Client: What is the phenylalanine standing out from a helix of this target, HPr from an unclassified Anaerotruncus?

Target: MKEFHYTIRDELGLHARPASLLVKKAGELSSRIVVVKKGRKVDARRLFGVMSLGIRCGDAIKFKLEGPKEEEEAELLKRFCENTF

Starting binder: NKEIDELFDKFKEAAELLMEEVKKVDSSDDDSESDIDFLEWILDNLEDLDDFLDKLAKKADKKQEKKRKEIQKIVDKAKKFVEKVIEKKKKKLQ

Backbone model:
């Protein structure tokens, strides 16, 4: 299992557009990906689950990846976050 | 309860965004098999939203219940449209 923290930079938070991009990216990866905010965990491939977390600009969240490619995909996902929200 | 209102607003926006993506696929002829996979993914996510709306109905006040019902109508319409587009695309693959 690989995990990392990320702080949301998007002024509107993880709203519909960046949330859909995240969910689509998670679907392209082989790892099982979970988004964590304040102890609440959701599958990163479930758009409305992710949006139910109510993530705002400046919020710190955690990603957990499990799979044979977890290390490389954690790095890919981290760069994706930095470029997207 | 400000958080619940914001959540409903975000859900509505996302449902409308998914509807826009379905419309793009409906008008495209590029790759019907890949389109069907994407449409089925959209449908699965709309079914998740149904479940969230059901859960939130138990906690919503009168104002929020109006918003929930509005979003439910959007979701119901979107699911029917996605199903129609899936059927149309499947016929083209025959």
């Amino acid at each position: 299992m690989k995990e990392f923290h990320y702080t949301i930079r998007d002024e509107l938070g993880l709203h519909a557009r960046p949330a859909s991009l995240l969910v689509k990216k998670a679907g392209e990866l082989s790892s099982r990906i979970v988004v964590v905010k304040k102890g609440r965990k959701v599958d990163a491939r479930r758009l409305f689950g992710v949006m139910s977390l109510g993530i705002r600009c400046g919020d710190a969240i955690k990603f957990k990846l499990e799979g044979p490619k977890e290390e490389e995909e954690a790095e890919l996902l981290k760069r994706f976050c930095e470029n997207t929200f | 309860n400000k958080e619940i209102d914001e959540l409903f607003d975000k859900f509505k926006e996302a449902a409308e965004l998914l509807m826009e993506e379905v419309k793009k696929v409906d008008s495209s002829d590029d790759d019907s098999e890949s389109d069907i996979d994407f449409l089925e993914w959209i449908l699965d996510n709309l079914e998740d939203l149904d479940d969230f709306l059901d859960k939130l109905a138990k906690k919503a006040d009168k104002k929020q219940e109006k918003k929930r019902k509005e979003i439910q109508k959007i979701v119901d319409k979107a699911k029917k449209f996605v199903e129609k587009v899936i059927e149309k695309k499947k016929k083209k693959l025959q």

Consultant: That is the target's Phe48, which meets the binder's first and second helices. Every structure and binding outcome here comes from computation, not measurement.

Client: With the starting binder as the reference, does changing its glutamate 3 to isoleucine and asparagine 45 to arginine improve binding, or is it a liability?

Consultant: A large predicted liability. Glu3 only grazes the target's Arg56, but Asn45 hydrogen-bonds to the target's Leu47 backbone and touches its Phe48. The variant has no reliable placement, and the trial cannot separate the edits.

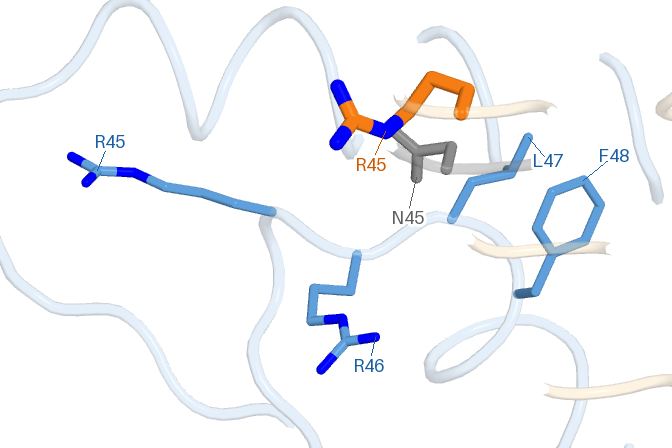
Asparagine 45 to arginine near target Arg46, Leu47 and Phe48, with the old side chain gray, the new orange and target residues blue. Each close-up shows one of several predicted models, with close polar atoms joined by dashes; a bond that most other predictions lack is treated as absent in the text.

Client: Would glutamate 6 to lysine with leucine 17 to phenylalanine damage the interface?

Consultant: Yes, predicted binding suffers. Phe17 keeps leucine's contacts with the target's Ala16 and Arg17 and adds Ser20, but Lys6 replaces a salt bridge to the target's Arg56 with likely repulsion. The binder's Phe52 also loses the target's Ser52.

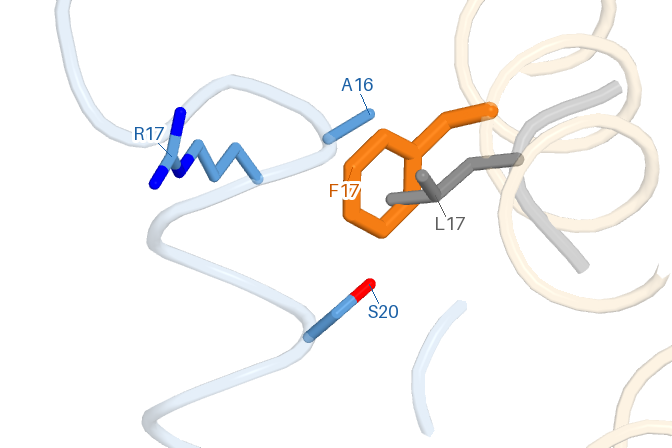
Leucine 17 to phenylalanine beside target Ala16, Arg17 and Ser20.

Client: Would phenylalanine 11 to serine with aspartate 48 to tryptophan be a gain or a loss?

Consultant: A large predicted loss, with no dependable pose. Phe11 covers the target's Phe48, Met51 and Ser52, and Asp48 pairs with its Arg46. Giving up either the ring or the charge could be responsible.

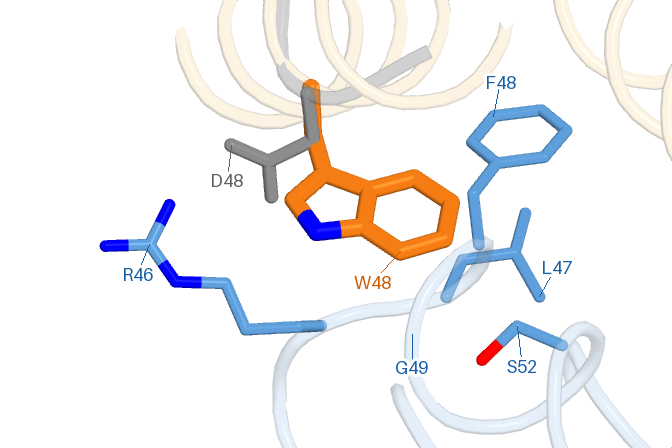
Aspartate 48 to tryptophan, laid onto the earlier pose, near target Arg46, Phe48 and Ser52.

Client: Can you tell me whether leucine 49 to tryptophan improves or worsens binding?

Consultant: It worsens predicted binding greatly. Leu49 rests against the target's Phe48, whereas the variant finds no convincing fit. Tryptophan is probably too bulky there.

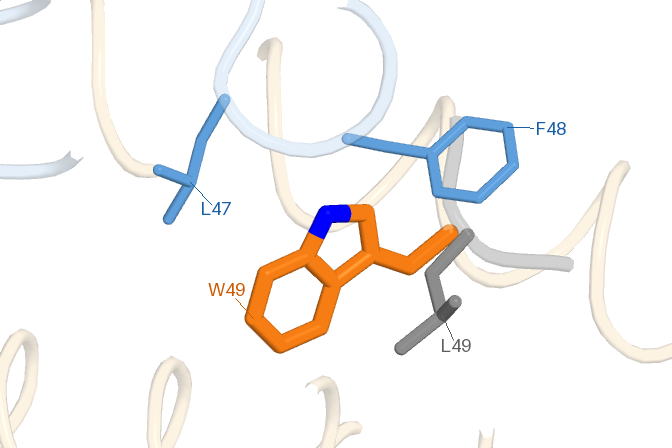
Leucine 49 to tryptophan beside target Leu47 and Phe48.

Client: Does asparagine 45 to isoleucine help, or is it a liability?

Consultant: A severe liability in the prediction, leaving the pose uncertain. Isoleucine's side chain cannot hydrogen-bond to the target's Leu47 backbone, so it may bury a polar group without a partner.

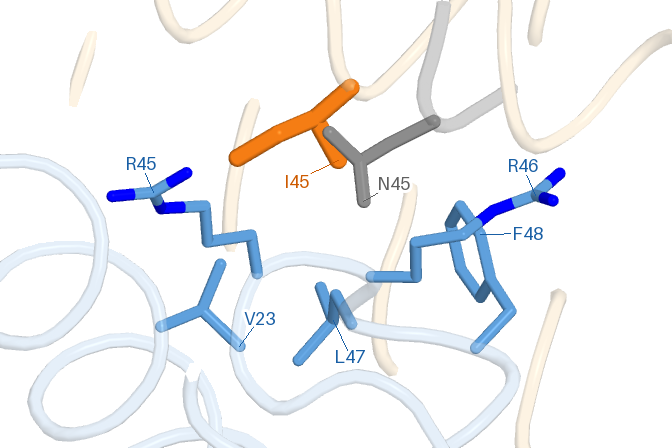
Asparagine 45 to isoleucine near target Arg46, Leu47 and Phe48.

Client: Could you tell me whether lysine 10 to leucine with leucine 17 to glutamate harms the interface?

Consultant: Yes, binding is expected to suffer. In the reference, Lys10 lies against the target's Met51, and Leu17 against its Ala16 and Arg17. Glutamate might seem to suit an arginine, but it sacrifices nonpolar surface. With no trustworthy pose, the cause stays open.

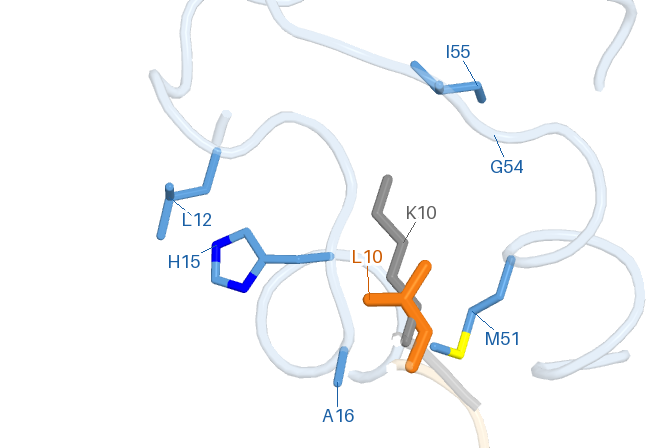
Lysine 10 to leucine near target Met51 and Gly54.

Client: Would leucine 49 to isoleucine with phenylalanine 52 to tyrosine be a gain or a loss?

Consultant: Neither, by prediction, so the reference stays. Ile49 still meets the target's Phe48, and Tyr52 keeps its Phe48, Gly49 and Ser52. Similar sizes apparently preserve the packing.

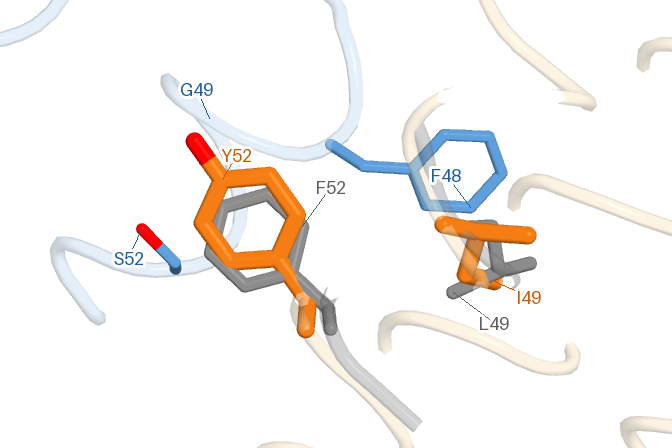
Leucine 49 to isoleucine and phenylalanine 52 to tyrosine around target Phe48, Gly49 and Ser52.

Client: Does alanine 14 to histidine improve or worsen binding?

Consultant: It sharply worsens modelled binding. Ala14 nestles among the target's Ala16, Phe48 and Met51. A ring probably cannot fit, and no clear pose emerges.

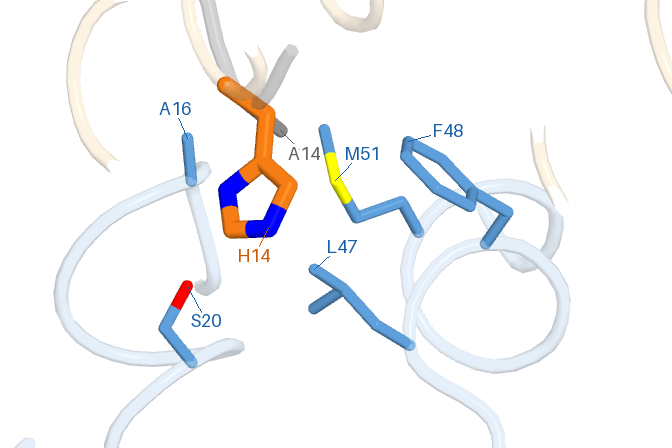
Alanine 14 to histidine among target Ala16, Phe48 and Met51.

Client: Is alanine 14 to leucine with leucine 17 to valine an improvement or a liability?

Consultant: A major predicted liability, without a credible pose. Leu14 may crowd alanine's niche, while the shorter Val17 may fall short of the target's Ala16 and Arg17.

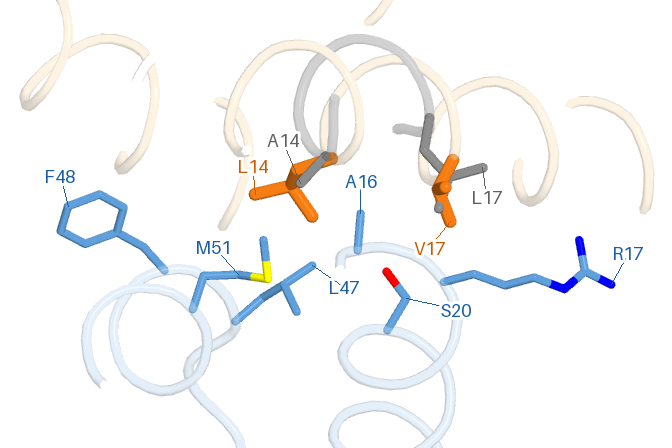
Alanine 14 to leucine and leucine 17 to valine near target Ala16, Arg17, Phe48 and Met51.

Client: Would leucine 17 to phenylalanine with asparagine 45 to glutamine damage the interface?

Consultant: No, predicted binding benefits, and this becomes the reference. Phe17 again adds the target's Ser20. Gln45 keeps the backbone hydrogen bond and leans on the target's Leu47 instead of Phe48.

The binder's Glu13 gains a hydrogen bond to the target's Ala16 backbone, and its Phe38 and Trp41 reach the target's Lys24. Meanwhile, its Glu6 loses the salt bridge and its Phe52 leaves the target's Ser52. Neither edit can take sole credit.

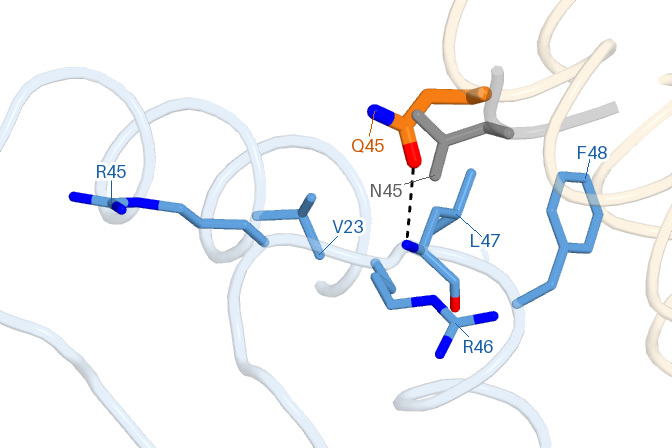
Asparagine 45 to glutamine near target Arg46, Leu47 and Phe48.

Client: From there, would glutamine 45 to arginine be a gain or a loss?

Consultant: A large computed loss. Glutamine's hold on the target's Leu47 gives way to an uncertain pose. Arginine is longer and brings positive charge near the target's Arg45 and Arg46, so a neutral amide probably suits this spot better.

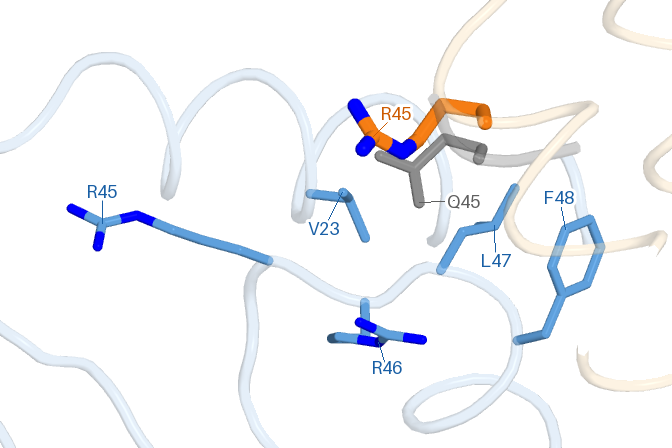
Glutamine 45 to arginine near target Arg45, Arg46 and Leu47.

Client: Can you tell me whether leucine 18 to glutamate with leucine 49 to glutamine improves or worsens binding?

Consultant: It worsens predicted binding badly, with no settled pose. Both leucines touch the target's Phe48, and Leu18 also meets its Leu47. Polar replacements are probably costly to bury against that oily patch.

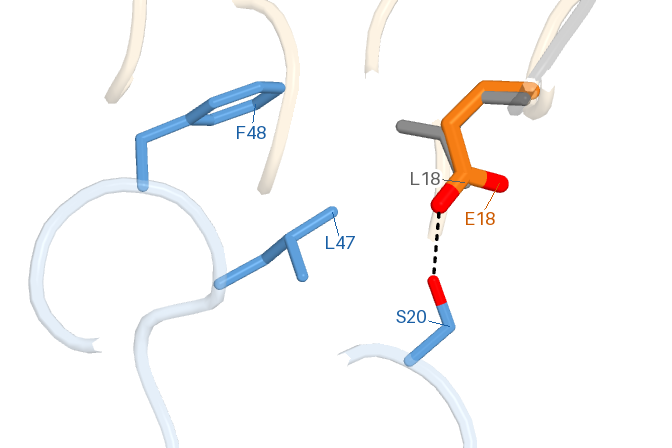
Leucine 18 to glutamate beside target Leu47 and Phe48.

Client: Does alanine 14 to glycine improve binding, or is it a liability?

Consultant: It greatly improves predicted binding and becomes the reference. Alanine presses on the target's Phe48 and Met51, while glycine just brushes those and Ala16. The binder's Lys10 also eases off that methionine. The contacts don't explain the gain, though relief of crowding would fit the histidine and leucine results.

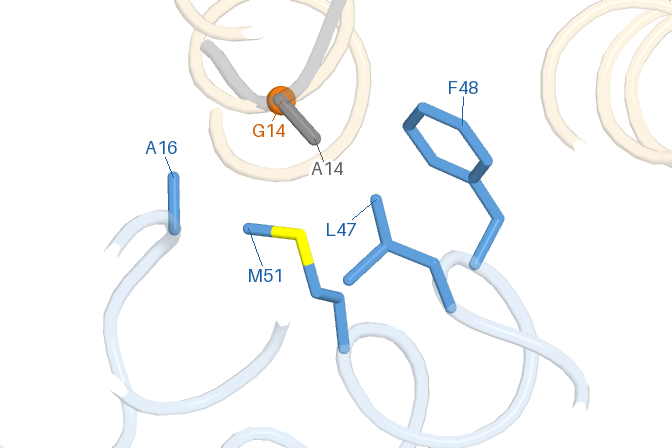
Alanine 14 to glycine near target Ala16, Phe48 and Met51.

Client: Would lysine 10 to arginine hurt the interface?

Consultant: No, predicted binding holds about level, and the reference keeps lysine. Lys10 hardly reaches the target's Met51. Arg10 meets its Gly54 but approaches its positive Arg56, so the effects may cancel.

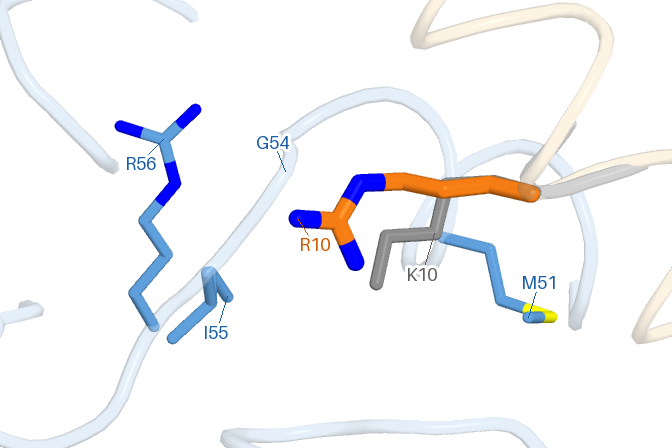
Lysine 10 to arginine near target Met51, Gly54 and Arg56.

Client: Would phenylalanine 52 to methionine with valine 82 to alanine be a gain or a loss?

Consultant: A predicted gain, and both edits enter the reference. Met52 keeps the target's Phe48 but gives up its Gly49. Position 82, on the binder's third helix, makes no lasting target contact with either side chain. The contacts reveal neither the cause nor which edit matters.

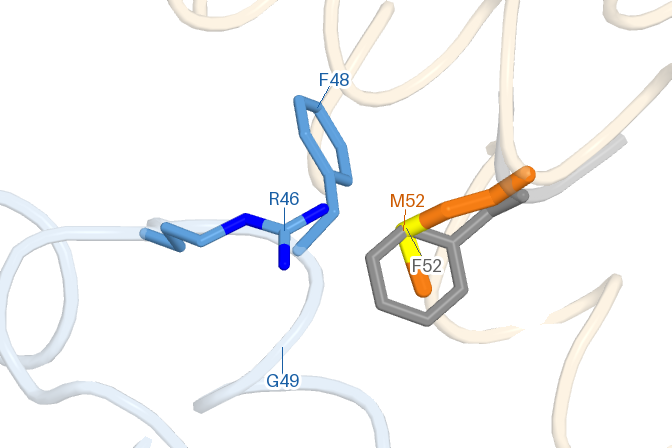
Phenylalanine 52 to methionine near target Arg46, Phe48 and Gly49.

Client: Does glutamate 13 to aspartate with tryptophan 41 to phenylalanine improve or worsen binding?

Consultant: It worsens modelled binding. Asp13 loses the hydrogen bond to the target's Ala16 and the contact with its Met51. Phe41 keeps the target's Val23 and Lys24 but loses Ser20. Both smaller side chains seem to lack reach, and new contacts from the binder's Lys10 to target Gly54 and Phe11 to target Ser52 don't compensate.

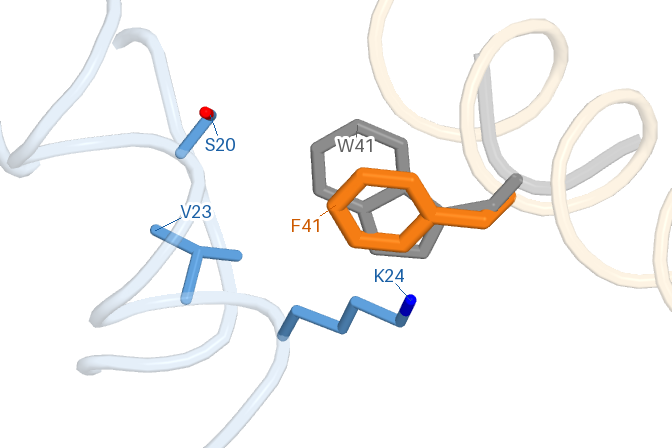
Tryptophan 41 to phenylalanine beside target Ser20, Val23 and Lys24.

Client: Which design is best overall?

Consultant: The one carrying Gly14, Phe17, Gln45, Met52 and Ala82. Its predicted binding is far better than the start's, with a confidently modelled interface.

Final binder: NKEIDELFDKFKEGAEFLMEEVKKVDSSDDDSESDIDFLEWILDQLEDLDDMLDKLAKKADKKQEKKRKEIQKIVDKAKKFAEKVIEKKKKKLQ

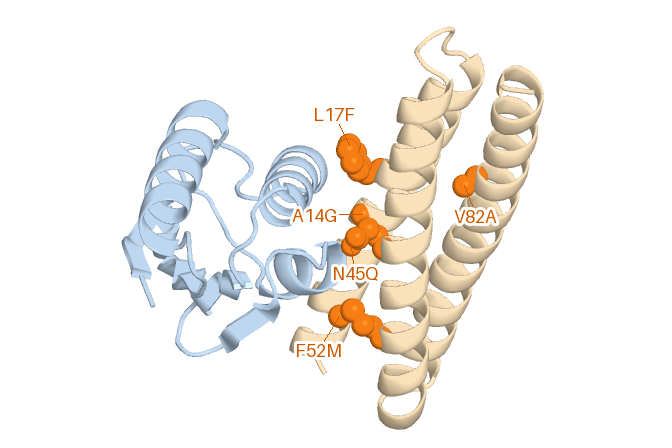
The final complex, with the target pale blue, the binder pale orange and side chains differing from the start as orange spheres.

Client: So what does this target want from a binder?

Consultant: The predictions favor nonpolar side chains around the target's Phe48, supplied by the binder's Phe11, Leu18, Leu49 and Met52, with glycine at binder position 14. The best design also lays Phe17 and Trp41 along the target helix bearing Ser20. Its polar links are Gln45 to the target's Leu47 backbone, Glu13 to its Ala16 backbone and Asp48 to its Arg46.

On the binder, single edits argue against histidine at 14, tryptophan at 49, and isoleucine or arginine at 45. Less certainly, paired edits argue against polar replacements around the target's Phe48, smaller side chains at binder positions 13 and 41, and swapping the binder's Glu6 for a positive charge near the target's Arg56.